# Reading a Nanobody's Interface with Thioredoxin

The surface our nanobody covers lies near the C-terminus of a thioredoxin from an unclassified Bacillota bacterium. There a helix bearing both charged and greasy side chains runs beside a strand and a loop.

Target: MKNKVMILENESQFHQMMETQNTFIMYFTTPDCGVCKVLYPRLLELHKGFDYSLLKIDASTFTELSGQYLVFAVPTVLIIHDKKEVLRESRYIDFNKIDRLLNLLSD

Starting nanobody: QVQLVESGGGLVQPRGSLRLSCAASGFLDSIDFMSWYRQAPGKEREMVSTIFIKYGITNYSDSVKGRFTISRDNAKNTVYLHMNSLKPEDTAVYYCNAEYRGGSPWGQGTQVTVSS

Predicted starting complex, target first:
């Protein structure tokens, strides 16, 4: 099963990812977010260079999870490493910083 | 004006140690990454070590793992390269690089020479 890109369907999938993966990417969106739709292809293209999972999360559906991570705006990109948030980008997402950090973590 | 100033280079015997410093000044935005690169005579500049400043996350080239340690002093906007178990092949000009929103400047370099 390829699990590099996953659309979150229930919270148990998130908890399993936290238990089994040391590093992964979270992308918080909503269905009516035009900016999220424009930026998602850029994140996908960047992500192809890495083996980390990308978890797409509908913040309007998963409000408790979004609140747990203090996600109050979309789009938001989080990187989780060693069970901790190590990058947060919202509004003006710096894709070069994301790429640079993912390269640093993969070695 | 944005500046990176390396120091701490010199002549050292094999198996010796040195500490390089890179002091950053003049930045309007927070620095995201600081790195050490080196260039030996006749070779291309190569990455030695990088630190993600905010969280202190580091990596190292295979040639220096276990011998070199990068660290930071955020109060002084300074990173260090602690070099141990030095070998003649570590002889190079060592350059500091910073990456931030406004650019990716380089220092002028500091020479490290390892000889018996």
């Amino acid at each position: 099963m390829k699990n590099k890109v996953m659309i979150l369907e229930n919270e148990s999938q998130f908890h399993q990812m936290m238990e089994t993966q040391n590093t992964f990417i979270m992308y918080f969106t909503t269905p009516d977010c035009g900016v999220c739709k424009v930026l998602y292809p850029r994140l996908l293209e960047l992500h192809k260079g890495f083996d980390y999972s990308l978890l797409k999360i509908d913040a309007s559906t998963f409000t408790e999870l979004s609140g747990q991570y203090l996600v109050f705006a979309v789009p938001t990109v989080l990187i989780i490493h060693d069970k901790k948030e190590v990058l947060r980008e919202s509004r003006y997402i710096d894709f070069n910083k994301i790429d640079r950090l993912l390269n640093l973590l993969s070695d | 004006q944005v500046q990176l100033v390396e120091s701490g280079g010199g002549l050292v015997q094999p198996r010796g140690s040195l500490r390089l410093s890179c002091a950053a000044s003049g930045f309007l935005d927070s620095i995201d990454f600081m790195s050490w690169y080196r260039q030996a005579p006749g070779k291309e500049r190569e990455m030695v070590s990088t630190i993600f400043i905010k969280y202190g996350i580091t990596n190292y080239s295979d040639s220096v793992k276990g011998r070199f340690t990068i660290s930071r002093d955020n109060a002084k906007n300074t990173v260090y390269l602690h070099m141990n178990s030095l070998k003649p092949e570590d002889t190079a000009v060592y350059y500091c690089n910073a990456e931030y929103r406004g650019g990716s400047p380089w220092g002028q370099g500091t020479q490290v020479t390892v000889s018996s």

Plausible as they may look, all structures and outcomes here are computed, not measured. Numbering is sequential along each chain, not an antibody scheme. Every change is made in the binder, starting from the incumbent, the best design so far.

## Design 1

What's the likely effect of D32W with Y55M?

Prediction: Likely a large loss in binding.

In CDR1, D32 forms a salt bridge with the target's K97, despite lying near the target's like-charged D94. In CDR2, Y55 rests on the target's V86. Tryptophan cannot make that bridge, which may matter, but the variant has no reliable pose to inspect.

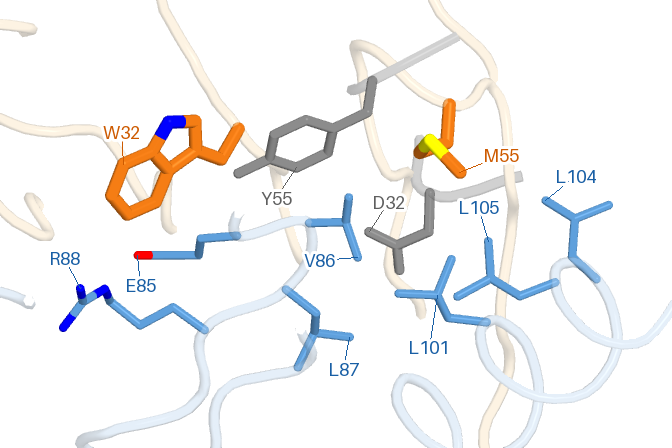
Y55M and D32W, with old side chains gray, new ones orange and target residues, including V86 and L101, blue. Throughout, dashed lines are the polar contacts of just the one model drawn; the text counts only contacts that most of the models share.

## Design 2

Would F52I with Y55W hurt the binder's grip on the target?

Prediction: Yes, it would weaken binding greatly.

The incumbent's F52, in CDR2, lies against L101 on the target's helix. Trading this flat ring for a branched chain while enlarging position 55 may spoil the fit, though no dependable pose emerges.

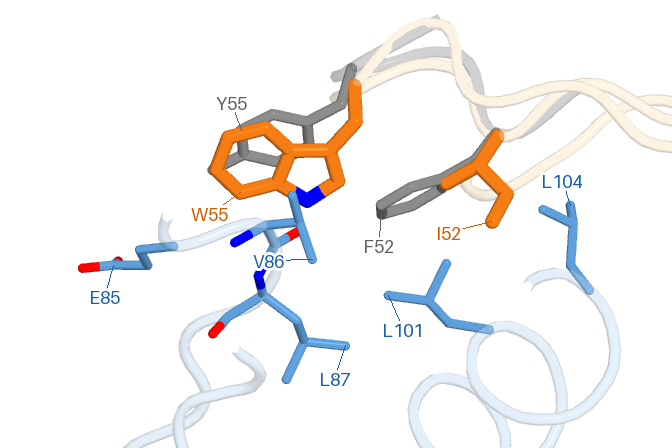
Y55W and F52I near the target's V86 and L101, with the variant laid onto the earlier pose.

## Design 3

True or false: F52L with T58V would outperform the incumbent in binding.

Prediction: False, it would fall far short.

The placement is again uncertain. Because T58 in CDR2 only grazes the target's L104, suspicion falls on the lost ring at 52, although neither change is tested alone.

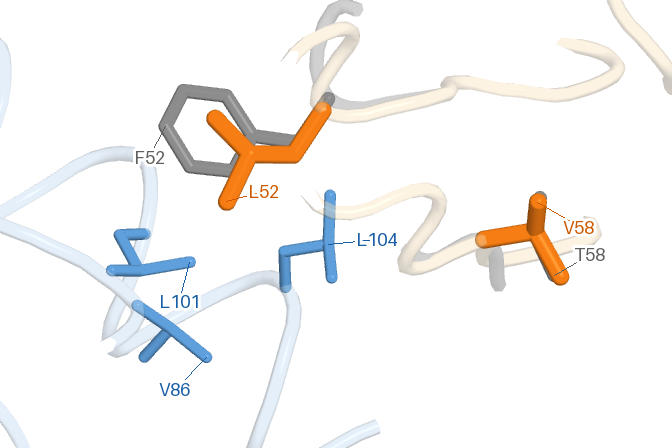
F52L and T58V beside the target's V86, L101 and L104.

## Design 4

Evaluate K54P with Y55A: better binder, worse binder, or equivalent?

Prediction: A much better binder.

Alanine still touches the target's V86, so that contact needs no ring. Position 54 has no lasting contact as lysine or proline. Perhaps proline steadies CDR2, or shedding bulk lets the loop settle; we cannot divide the credit. Both changes carry forward.

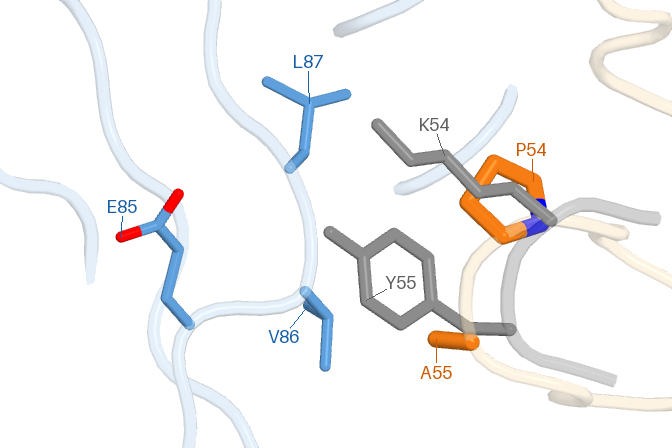
Y55A and K54P near the target's E85, V86 and L87.

## Design 5

Does M34L with T50S help or hurt?

Prediction: It helps binding.

In the incumbent, T50 of CDR2 leans on the target's L104. Serine instead hydrogen-bonds to the target's R100, as does the binder's S35 in CDR1, recovering bonds that both positions make in the starting design. Small hydroxyl side chains plausibly suit arginine's polar tip. Position 34 makes no persistent contact either way, but could act indirectly. This becomes the incumbent.

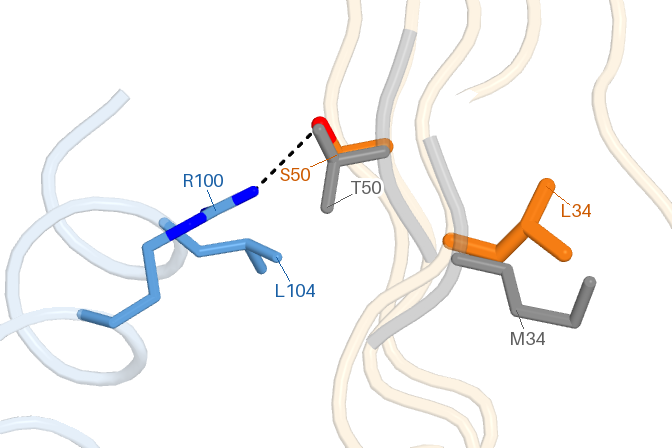
T50S and M34L with the target's R100 and L104.

## Design 6

What's the likely effect of I51N with A55L?

Prediction: Likely a steep drop in binding.

I51 in CDR2 only brushes the target's L104, so it may mainly support the loop, a job that polar asparagine could do poorly. Leucine also restores bulk where A55 meets the target's V86. Without a trustworthy pose, both explanations stay open.

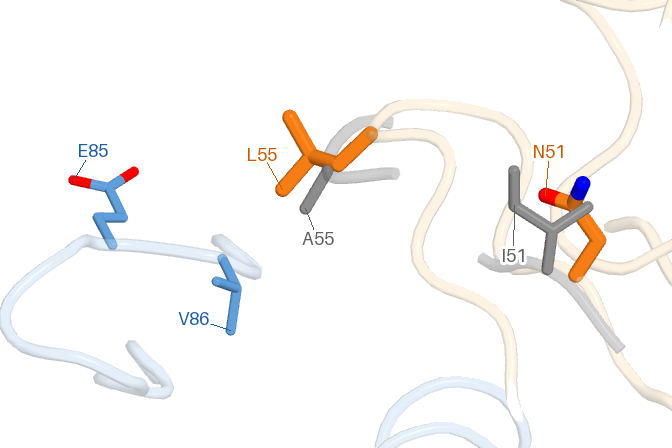
A55L and I51N near the target's E85 and V86.

## Design 7

Would S50T with F52Y hurt the binder's grip?

Prediction: No, binding should hold steady.

Y52 keeps the contact with the target's L101, reaches its V86 and hydrogen-bonds to that residue's backbone. The binder's R101, in CDR3, gains a bond to the backbone of the target's Y92. But T50 gives up the bond to the target's R100 for contact with L104. Gains and losses may cancel, and the incumbent stays.

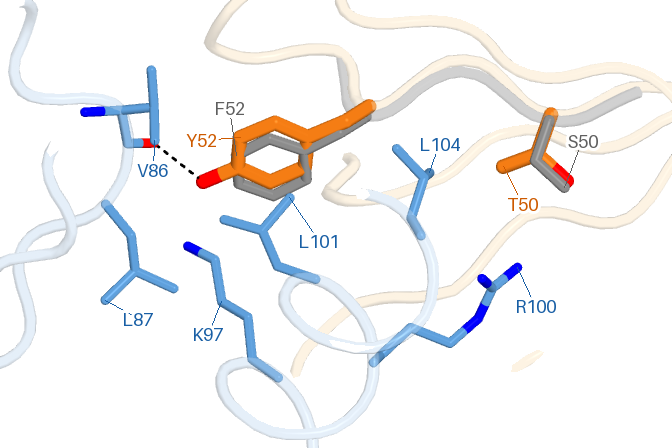
F52Y and S50T among the target's V86, R100, L101 and L104.

## Design 8

True or false: F33A with I51L would outperform the incumbent.

Prediction: False, it would bind far more weakly.

F33 in CDR1 spans R100, L101 and L104 on the target's helix. Alanine's methyl group could hardly cover that patch. Still, no convincing pose appears, and the change at the barely engaged position 51 may contribute.

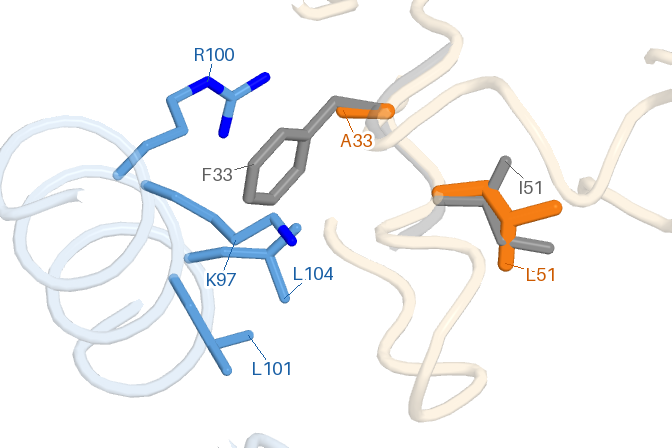
F33A and I51L near the target's R100, L101 and L104, with the variant laid onto the earlier pose.

## Design 9

Evaluate I57L with S104N: better, worse, or equivalent?

Prediction: A better binder.

In CDR2, I57 touches the target's V86, L104 and L105. Leucine keeps V86 but leaves the helix for the target's H81. Meanwhile F52 reaches the target's K97, and the binder's R101 bonds to the backbone of the target's Y92. Leucine's different branching may seat the binder better, though the binder's position 104, in CDR3, could contribute despite making no stable contact. Both changes are kept.

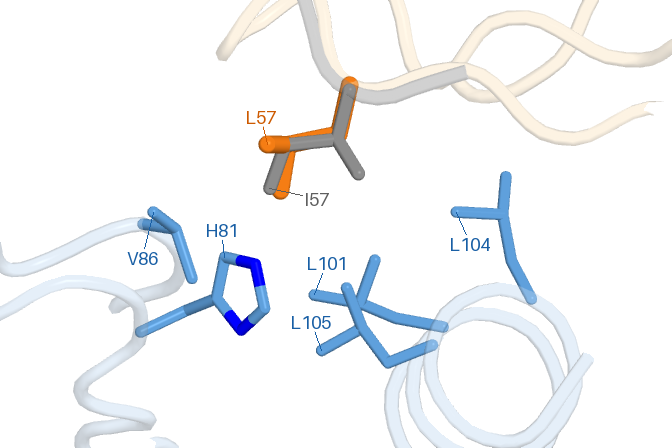
I57L among the target's H81, V86, L104 and L105.

## Design 10

Does D32T with F33Y help or hurt?

Prediction: It hurts binding badly.

The binder adopts a different pose. T32 merely grazes the target's Q21, while Y33 lies on the target's K4 and M6 and hydrogen-bonds to its S53. Losing the salt bridge to the target's K97, or bringing a hydroxyl to its greasy helix patch, could each disfavor the original site.

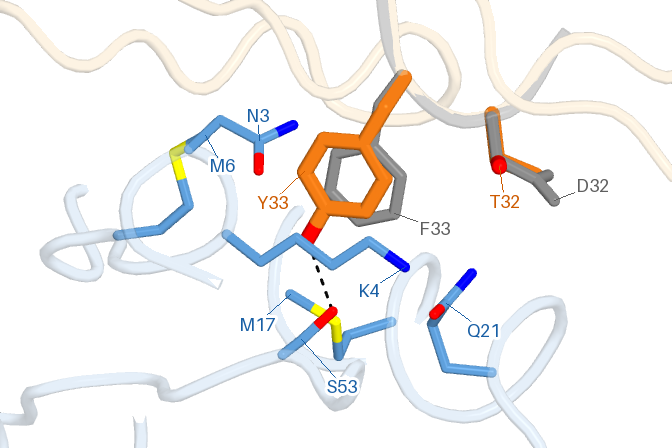
F33Y and D32T near the target's K4, M6, Q21 and S53, with the old binder laid onto the new pose.

## Design 11

What's the likely effect of S35D with L57W?

Prediction: Likely much weaker binding.

The new contacts look attractive: D35 forms a salt bridge with the target's R100, and W57 adds the target's L101, L104 and L105. Yet S50 loses its bond to R100, F33 loses L104 and F52 loses K97. The binder's E99, in CDR3, also nears the target's like-charged D94. These disruptions apparently outweigh the gains, which include new hydrogen bonds to the target's N96 and D107.

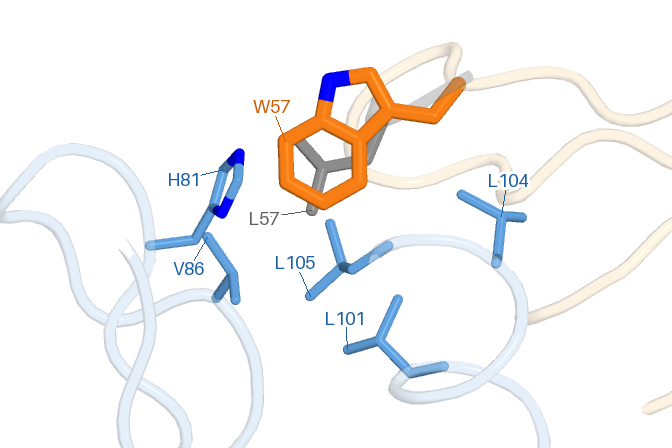
L57W against the target's H81, V86, L101, L104 and L105.

## Design 12

Would F52L with L57V hurt the binder's grip?

Prediction: Yes, it would weaken it sharply.

L52 retains the target's L101 but misses K97, and V57 exchanges the target's H81 for L104. The backbone bond to the target's Y92 also disappears. Both replacements are hydrophobic, which suggests that reach and shape matter as well as greasiness.

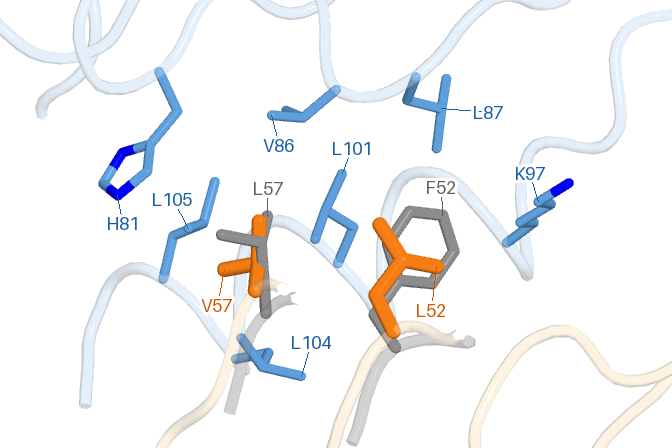
L57V and F52L near the target's H81, V86, K97, L101 and L104.

## Design 13

True or false: F33M with N59S would outperform the incumbent.

Prediction: False, it would trail far behind.

Flexible methionine may be a poor substitute for a rigid ring on the target's helix. Serine also shortens N59, the CDR2 residue touching the target's L104 and D107. The pose is too uncertain to show which contacts survive.

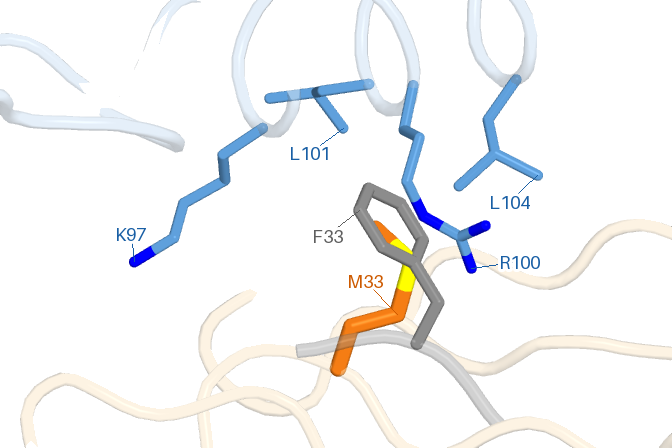
F33M beside the target's R100, L101 and L104.

## Design 14

Evaluate S50N with R101L: better, worse, or equivalent?

Prediction: A much worse binder.

N50 meets the target's L104 instead of bonding to its R100. S35 loses its bond to R100 too, and L57 leaves the target's H81. At the binder's position 101, leucine has no side-chain donor for the backbone of the target's Y92. Either set of losses could account for the decline.

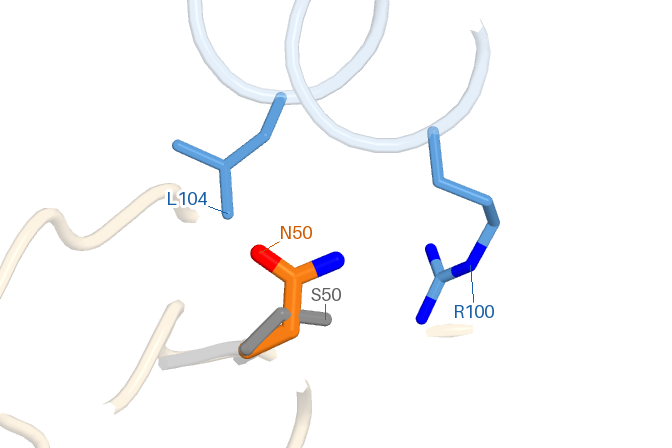
S50N with the target's R100 and L104.

## Design 15

Does F33Y with I51W help or hurt?

Prediction: It hurts binding severely.

No credible pose is found. Tyrosine at 33 again accompanies a loss, consistent with the target's helix patch preferring a plain ring. However, bulky tryptophan at 51, a position hardly touching the target, could also distort CDR2.

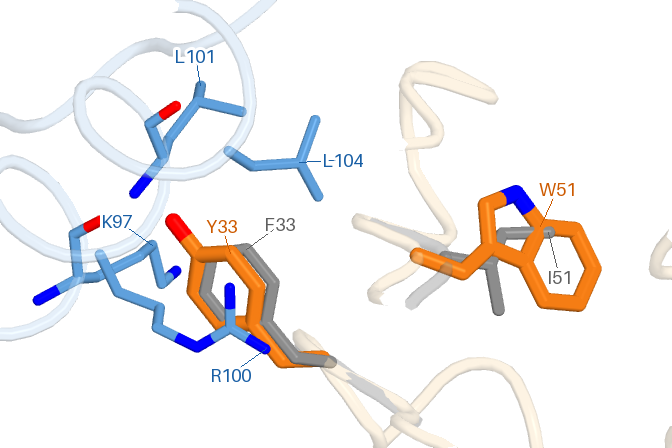
F33Y and I51W near the target's R100, L101 and L104, with the variant laid onto the earlier pose.

## Design 16

What's the likely effect of S35G with A55F?

Prediction: Likely a major loss in binding.

Glycine has no hydroxyl to offer the target's R100, and the backbone bond to the target's Y92 vanishes too. F55 touches the target's E85 as well as V86. That wider contact, and the easing of a like-charge approach between D32 and the target's D94, seem not to compensate.

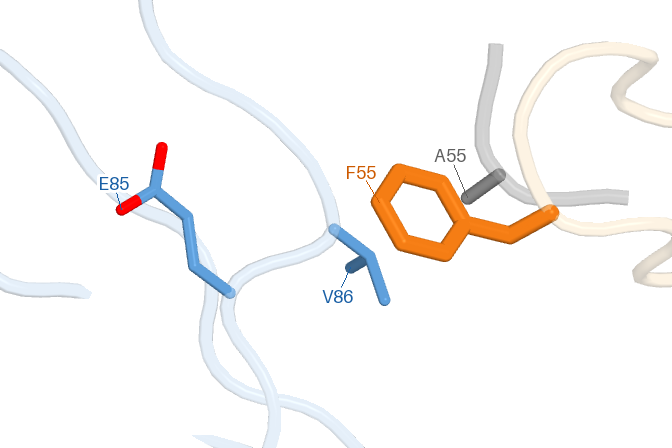
A55F beside the target's E85 and V86.

## Design 17

Would S35L with A55P hurt the binder's grip?

Prediction: Yes, it would weaken it substantially.

Leucine replaces a hydrogen-bond partner of the target's R100 with hydrocarbon. Proline at 55, directly after P54, may overconstrain the loop facing the target's V86. These remain guesses, since the variant cannot be placed reliably.

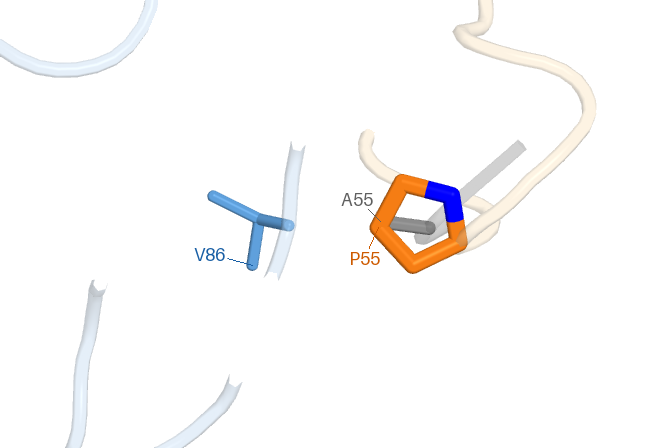
A55P next to the target's V86.

## Design 18

True or false: S35I with N59P would outperform the incumbent.

Prediction: False, it would underperform by a wide margin.

I35 only skims the target's R100, and S50 loses its bond there, although the binder's Y37 gains one. P59 keeps the target's L104 but not D107. The contact with the target's H81 and the bond to its Y92 also go, suggesting a disturbance across the interface.

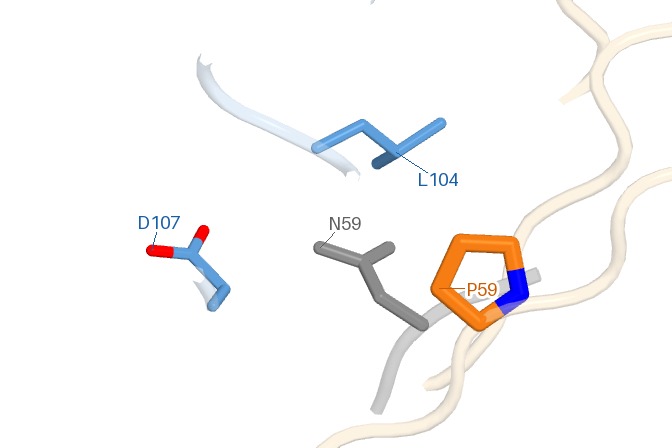
N59P near the target's L104 and D107.

## Design 19

Evaluate F52I with L57W: better, worse, or equivalent?

Prediction: A far worse binder.

The changes remove the ring lying on the target's K97 and L101 and add bulk beside its H81 and V86. No pose is dependable, but each change has already appeared in another design that lost heavily.

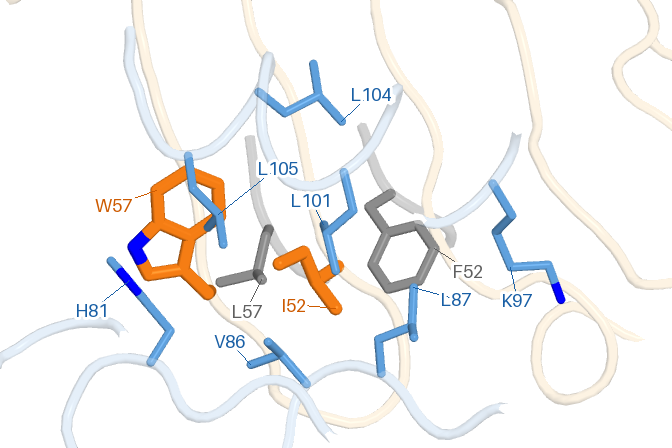
L57W and F52I among the target's H81, V86, K97 and L101.

## What this target wants

The best overall is design 9, carrying M34L, T50S, K54P, Y55A, I57L and S104N. Its interface is modelled with confidence, and it is predicted to bind far better than the start.

Final nanobody: QVQLVESGGGLVQPRGSLRLSCAASGFLDSIDFLSWYRQAPGKEREMVSSIFIPAGLTNYSDSVKGRFTISRDNAKNTVYLHMNSLKPEDTAVYYCNAEYRGGNPWGQGTQVTVSS

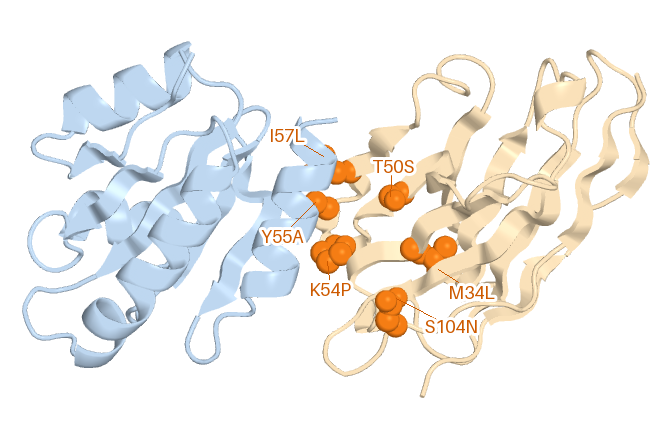
The final complex, with the target pale blue, the binder pale orange and side chains that differ from the start as orange spheres.

Because changes come in pairs, preferences at single positions are inferences. On the target's helix, the predictions favor aromatic cover: the binder's F33 across R100, L101 and L104, and its F52 against K97 and L101. Tyrosine appears tolerable at 52, but not at 33.

They also favor polar partners for the helix's positive charges. The binder's S35 and S50 hydrogen-bond to the target's R100, and its E99, never varied, supplies a salt bridge there. Its D32 pairs with the target's K97.

Along the target's strands, the favored side chains are modest: alanine at 55, following proline at 54, against V86, and leucine at 57 against H81 and V86. At the edges, the binder's N59 meets the target's L104 and D107, and its R101 bonds to the backbone of the target's Y92.

The predictions discourage aliphatic replacements at 33 or 52, replacing S35 or I51, losing the acid at 32, and adding bulk at 55 or 57. Extra contacts appear to be of little use when they displace those already holding the helix.